Student: At this site on an archaeal gamma carbonic anhydrase family protein, an arginine projects from a helix beside a patch of nonpolar side chains.

The target sequence is: MKLSYKDKQPTISNAFFVAKNASIIGDVRLRNDTMVFFNAVLRGEDKPVVVEERSAVLDNAFVEGSRIGGGSLISHGATVHFAEIGEKVLIGIGAIVLDECIINQGAVIGAGAVVLSGTEVGENSLYTGVPAEKVKNIQGEKRVNTALASLREKCKHYHES

The starting minibinder is: SEEAEAAFVERIRRGANPERLIRYVEERAYPFARDALIPELREALEEGDAEDAVDILYFLFGYPPDFARLLEALN

What kind of evidence do we have?

Tutor: Every structure and binding effect here is computed, and none is measured. Each step is compared with the reference, the best design up to that point.

Student: What does tryptophan in place of Ile56 do? That binder helix residue rests against the arginine, the target's Arg143.

Tutor: Predicted affinity rises sharply, and this becomes the reference. Trp56 lies against the target's Lys142, Arg143 and Thr146, probably covering more of their nonpolar stems. Arg143 loses its salt bridge to the binder's Glu40 and gains one to Asp55.

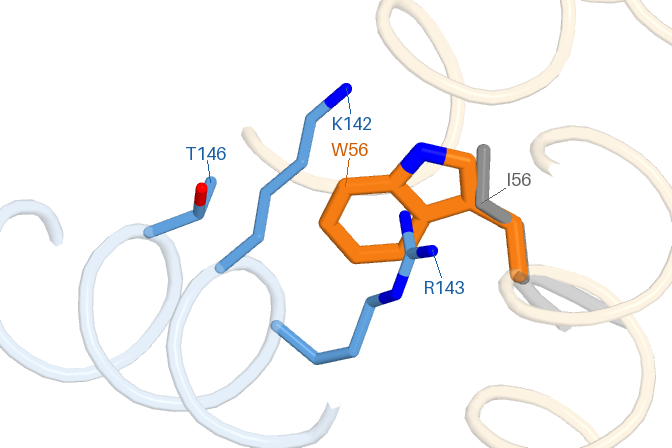
Tryptophan in place of Ile56 near Lys142, Arg143 and Thr146, with the old side chain gray, the new one orange and target residues blue. Each close-up shows one of several predicted models, with close polar atoms joined by dashes; the discussion ignores those that don't recur across predictions.

Student: Next come aspartate in place of Glu5 and arginine in place of Asp55. Glu5 has no lasting contact; Asp55 pairs with the target's Lys136 and Arg143, touches Ile138 and hydrogen-bonds to the Gln139 backbone.

Tutor: The pair ranks far worse, with no reliable binding arrangement predicted. Arginine between positive target residues plausibly causes repulsion, though the two substitutions aren't separated.

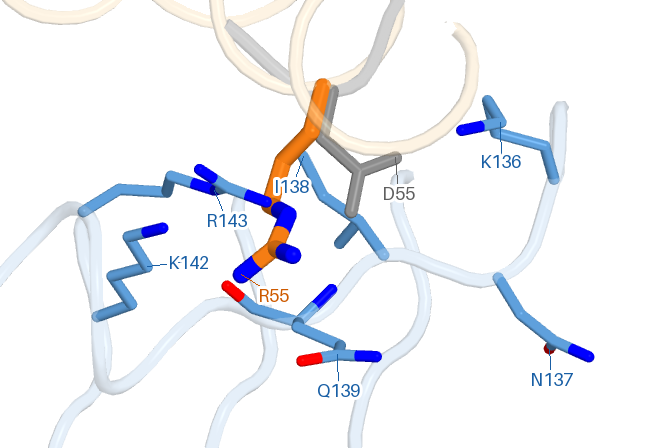
Arginine in place of Asp55, laid onto the earlier pose, near Lys136, Gln139 and Arg143.

Student: And leucine in place of Val54 with tryptophan in place of Phe59? Val54 grazes the target's Lys136, while Phe59 reaches Leu90, Val108, Arg143 and Val144.

Tutor: The predicted effect is negative. Leu54 makes no persistent contact, and Trp59 keeps only Leu90 and Arg143. The larger ring may fit poorly, but either substitution could be responsible.

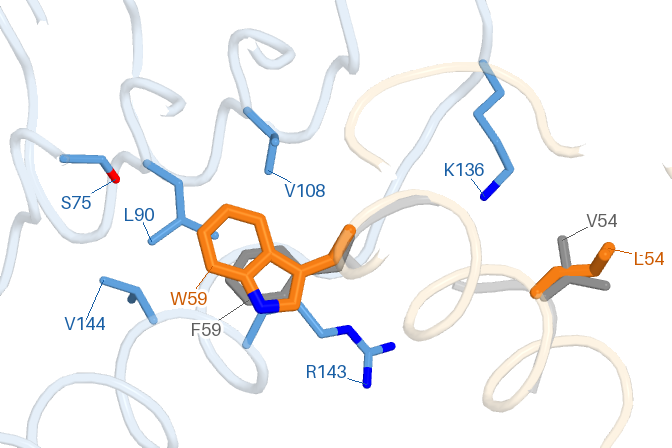
Leucine in place of Val54 and tryptophan in place of Phe59, near Leu90, Val108, Lys136 and Arg143.

Student: What about isoleucine in place of Tyr58, which lies across Leu126 and Lys136 on the target's strands?

Tutor: Predicted affinity falls. Ile58 keeps Lys136 but loses Leu126, which the binder's Tyr63 now touches, and Asp55 loses its backbone hydrogen bond. A broad ring seems to span these strands better than a short, branched side chain.

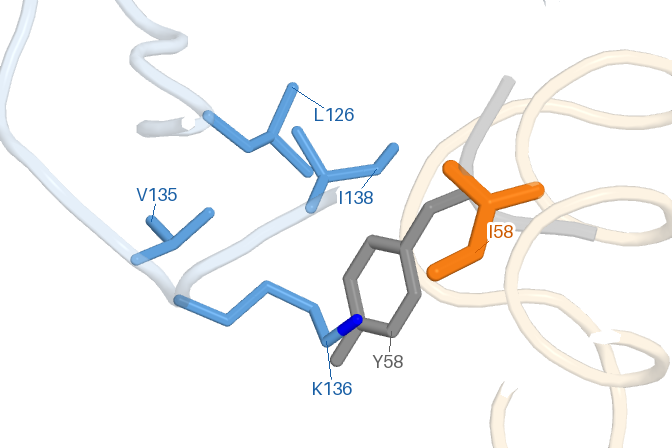
Isoleucine in place of Tyr58, near Leu126, Val135 and Lys136.

Student: In the binder's loops, Phe32 touches the target's Leu73, His76 and Ile93, and Gly62 forms a backbone-to-backbone hydrogen bond with Ala111. How about aspartate in place of Phe32 and tryptophan in place of Gly62?

Tutor: Together they are predicted to be strongly deleterious. Asp32 only skims His76 and Lys154; Trp62 meets Ile93 and Ala111, but the hydrogen bond is gone. Charge on a largely nonpolar patch could be costly, as could bulk where the backbones approach.

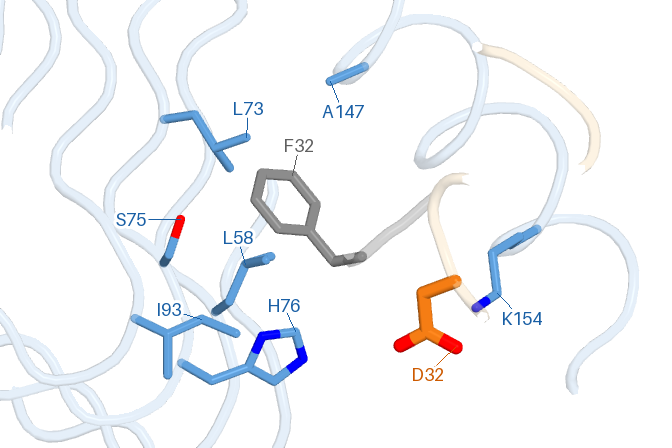
Aspartate in place of Phe32, near Leu73, His76, Ile93 and Lys154.

Student: Suppose we put tyrosine in place of Asp55, the partner of the target's Lys136 and Arg143.

Tutor: It ranks much worse, and the complex cannot be modelled with confidence. Tyrosine gives up the salt bridges and may be too bulky for this polar niche.

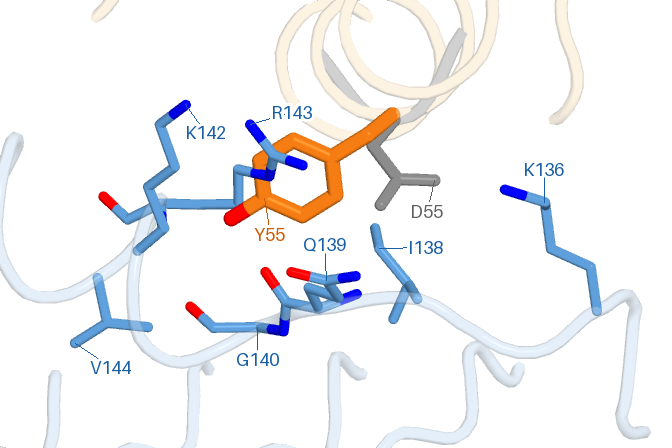
Tyrosine in place of Asp55, laid onto the earlier pose, near Lys136, Ile138, Gln139 and Arg143.

Student: The binder's Ala36 only brushes Thr146 and Ser150 on the target helix. What happens with leucine in place of Ala36?

Tutor: Predicted affinity falls steeply. Leu36 settles against Ser150, but Trp56 loses the target's Lys142 and Phe59 loses Val144. The added bulk may nudge the binder out of its seat.

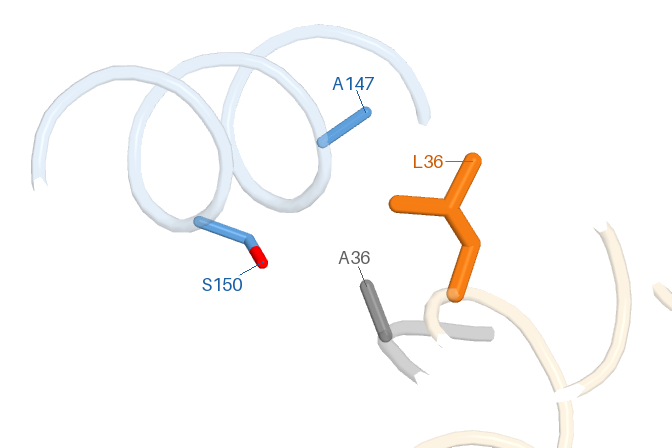
Leucine in place of Ala36 near Ala147 and Ser150, with the old binder laid onto the new pose.

Student: On the same binder helix, Glu40 now just grazes the target's Lys142 and Thr146. What about methionine in place of Glu40?

Tutor: It is predicted to be neutral, so Glu40 stays. Met40 hardly reaches Thr146, which suggests that the charge at this edge position contributes little.

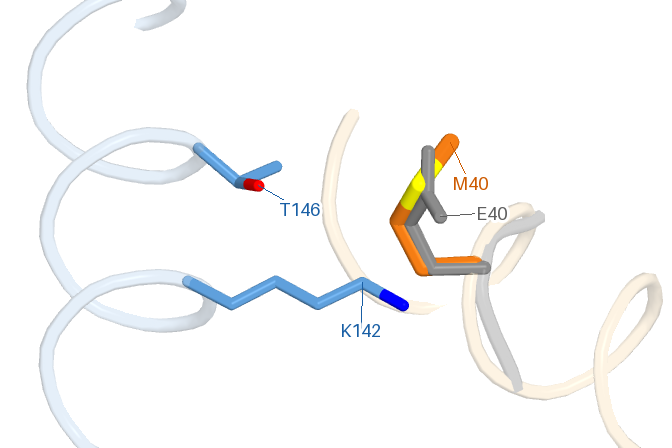
Methionine in place of Glu40, near Lys142 and Thr146.

Student: Now take glutamine in place of Asp55 and valine in place of Phe59. That changes both the salt bridges to the target's Lys136 and Arg143 and the ring beside Leu90, Val108 and Val144.

Tutor: The predicted effect is positive, and both substitutions join the reference. Gln55 hydrogen-bonds to Arg143 and retains Ile138 and the Gln139 backbone bond, while Val59 touches only Arg143. The binder's Glu5 now pairs with Lys136, perhaps compensating for the lost charge. Neither substitution can be credited alone.

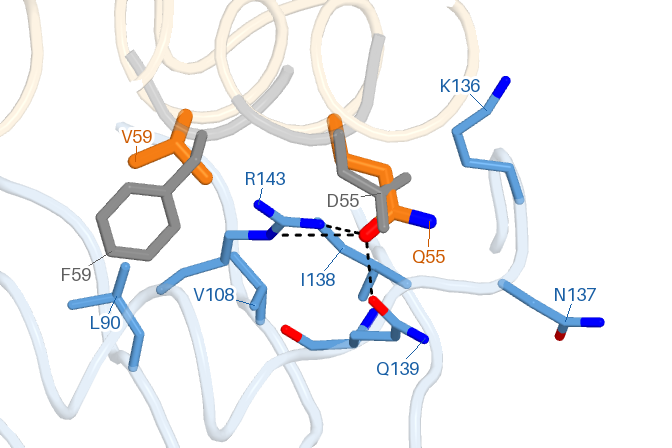
Glutamine in place of Asp55 and valine in place of Phe59, near Lys136, Ile138, Gln139 and Arg143.

Student: How does proline in place of Phe32 fare? The ring currently contacts the target's Leu58, Leu73, His76, Ile93, Ala147 and Leu151.

Tutor: It ranks better and is carried forward. Pro32 keeps just Leu58, His76 and Ile93, so contacts alone don't explain the gain. Proline may stiffen the loop in a suitable shape while still offering a nonpolar surface.

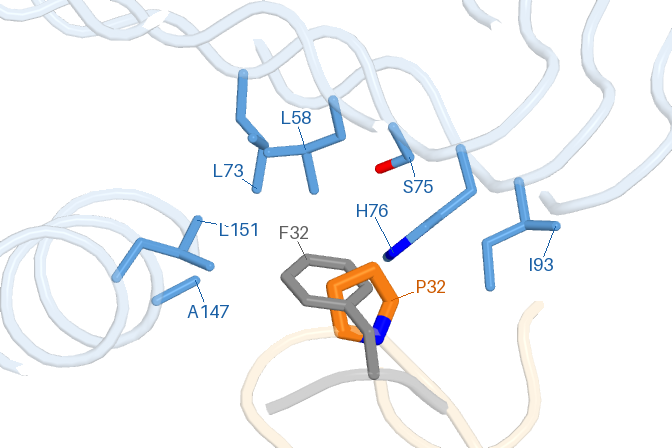
Proline in place of Phe32, near Leu58, Leu73, His76 and Ile93.

Student: And glutamate in place of Pro32, against the target's Leu58, His76 and Ile93?

Tutor: That is predicted to be deleterious. Glu32 holds only His76, and the binder's Ala33 loses the target's Ala147. A flexible, charged side chain probably suits this patch poorly, consistent with the earlier aspartate variant.

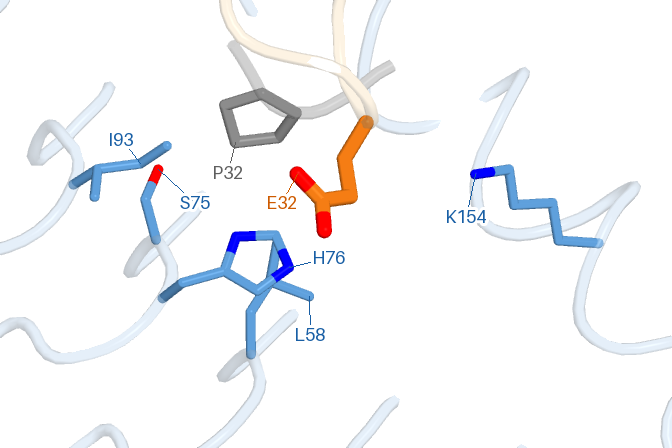
Glutamate in place of Pro32, near Leu58, His76 and Ile93.

Student: Consider methionine in place of Ala33 with glutamate in place of Gln55. Ala33 sits against the target's Ala147, and Gln55 hydrogen-bonds to Arg143 and the Gln139 backbone.

Tutor: Predicted affinity falls. Met33 adds the target's Leu151, and Glu55 forms a salt bridge with Arg143, but Pro32 loses Leu58 and His76. Methionine may displace the loop, although glutamate's share is unknown.

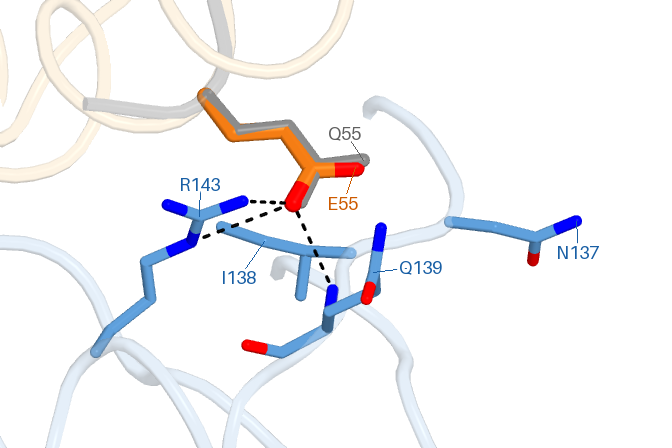
Glutamate in place of Gln55, near Ile138, Gln139 and Arg143.

Student: What about just asparagine in place of Ala33, facing the target's Ala147?

Tutor: The predicted effect is strongly negative. Asn33 scarcely meets Ala147, and Pro32 again loses the target's Leu58. Both larger side chains tried here accompany that loss, suggesting a tight spot suited to alanine.

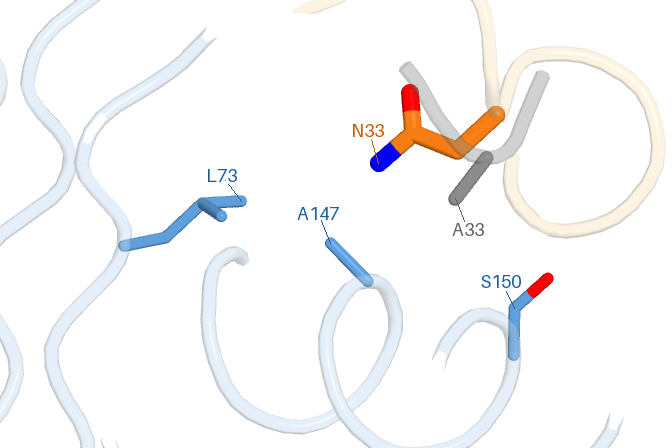
Asparagine in place of Ala33, near Leu73, Ala147 and Ser150.

Student: The binder's loop residue Pro64 lightly touches the target's Thr128. What does phenylalanine in place of Pro64 do?

Tutor: It ranks far worse, although Phe64 lies against Thr128 and Val135. The contacts don't account for this; proline may be shaping the loop that carries Gly62.

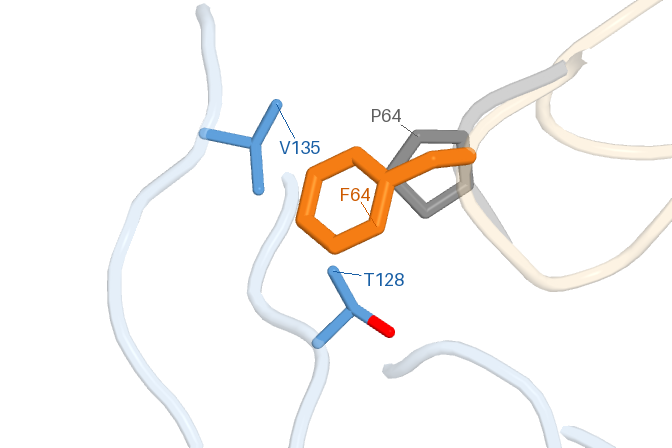
Phenylalanine in place of Pro64, near Thr128 and Val135.

Student: And proline in place of Val59, the binder helix residue beside the target's Arg143?

Tutor: There is a large fall in predicted affinity. Pro59 still touches Arg143, but Pro32 loses the target's Leu58 and His76. Lacking a backbone hydrogen-bond donor, proline probably distorts the helix and shifts the binder.

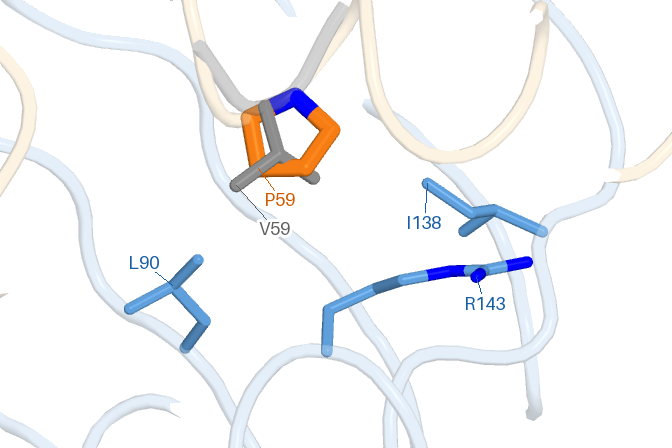
Proline in place of Val59, near Leu90, Ile138 and Arg143.

Student: How about methionine in place of Gln55, which touches the target's Ile138 and bonds to Arg143 and the Gln139 backbone?

Tutor: It is predicted to be highly deleterious, and no dependable arrangement emerges. Methionine is similar in size but cannot replace the amide's hydrogen bonds, which points to polarity as the requirement.

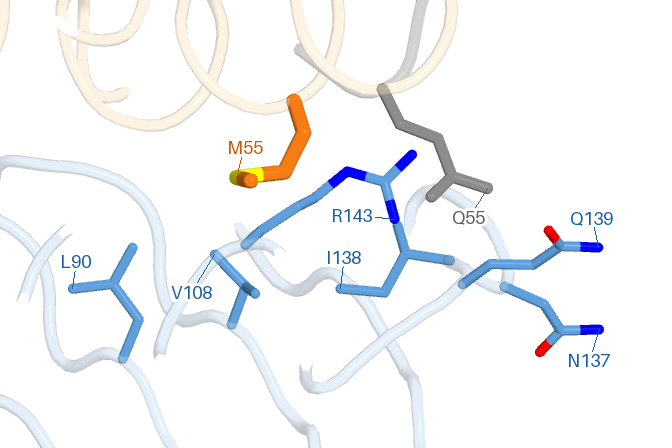
Methionine in place of Gln55, near Ile138, Gln139 and Arg143.

Student: What does aspartate in place of Glu5 do by itself, now that Glu5 pairs with the target's Lys136?

Tutor: The design ranks worse. Asp5 makes no lasting contact, and Pro32 loses the target's His76. The charge is unchanged, so the shorter side chain probably just fails to reach the lysine.

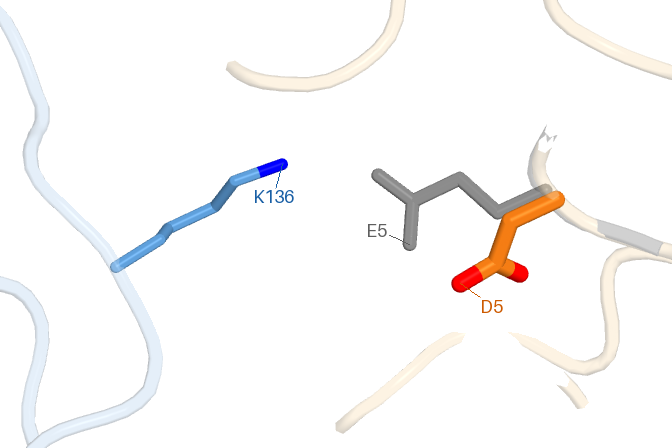
Aspartate in place of Glu5, near Lys136.

Student: And leucine in place of Glu40, which only skims the target's Thr146?

Tutor: Predicted affinity falls sharply, and the binder's placement becomes uncertain. Methionine was tolerated in an earlier reference, so lost charge is an incomplete explanation. Leucine's branching might matter, but the contacts give no clear reason.

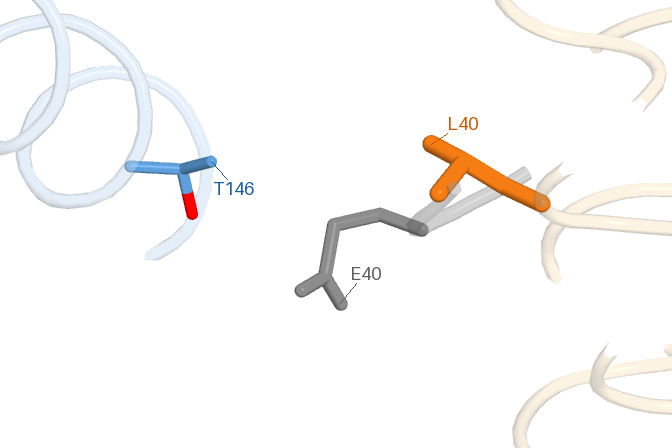
Leucine in place of Glu40, laid onto the earlier pose, near Thr146.

Student: Which design comes out best overall?

Tutor: The one carrying Pro32, Gln55, Trp56 and Val59. It ranks far better than the start, and its interface is predicted with confidence.

Its sequence is: SEEAEAAFVERIRRGANPERLIRYVEERAYPPARDALIPELREALEEGDAEDAVQWLYVLFGYPPDFARLLEALN

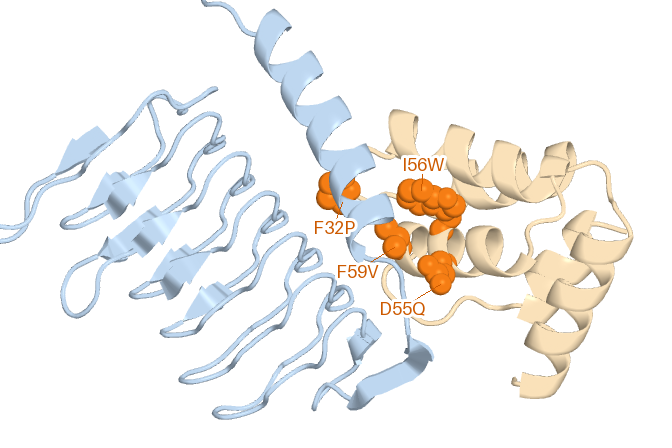
The whole final complex, with the target pale blue, the binder pale orange and the side chains that differ from the start as orange spheres.

Student: So what does this target want from a binder?

Tutor: The predictions favor surrounding the target's Arg143. The binder's Trp56 supplies a broad ring, Asp52 forms salt bridges with Lys142 and Arg143, and Gln55 hydrogen-bonds to the arginine and the Gln139 backbone. Val59 adds a small nonpolar contact, though its benefit is seen only together with Gln55.

On the target's strands, they favor the Tyr58 ring across Leu126, Val135 and Lys136, and Glu5 with enough length to reach that lysine. In the binder's loops, they favor compact residues: Pro32 against the target's Leu58, His76 and Ile93, Ala33 against Ala147, Gly62 bonded to the Ala111 backbone, and Pro64.

They disfavor bulky or nonpolar side chains at binder position 55, negative charge at 32, larger residues at 33 and 36, leucine at 40, proline at 59 and phenylalanine at 64. An added contact is often not enough, especially when it comes with losses elsewhere in the interface.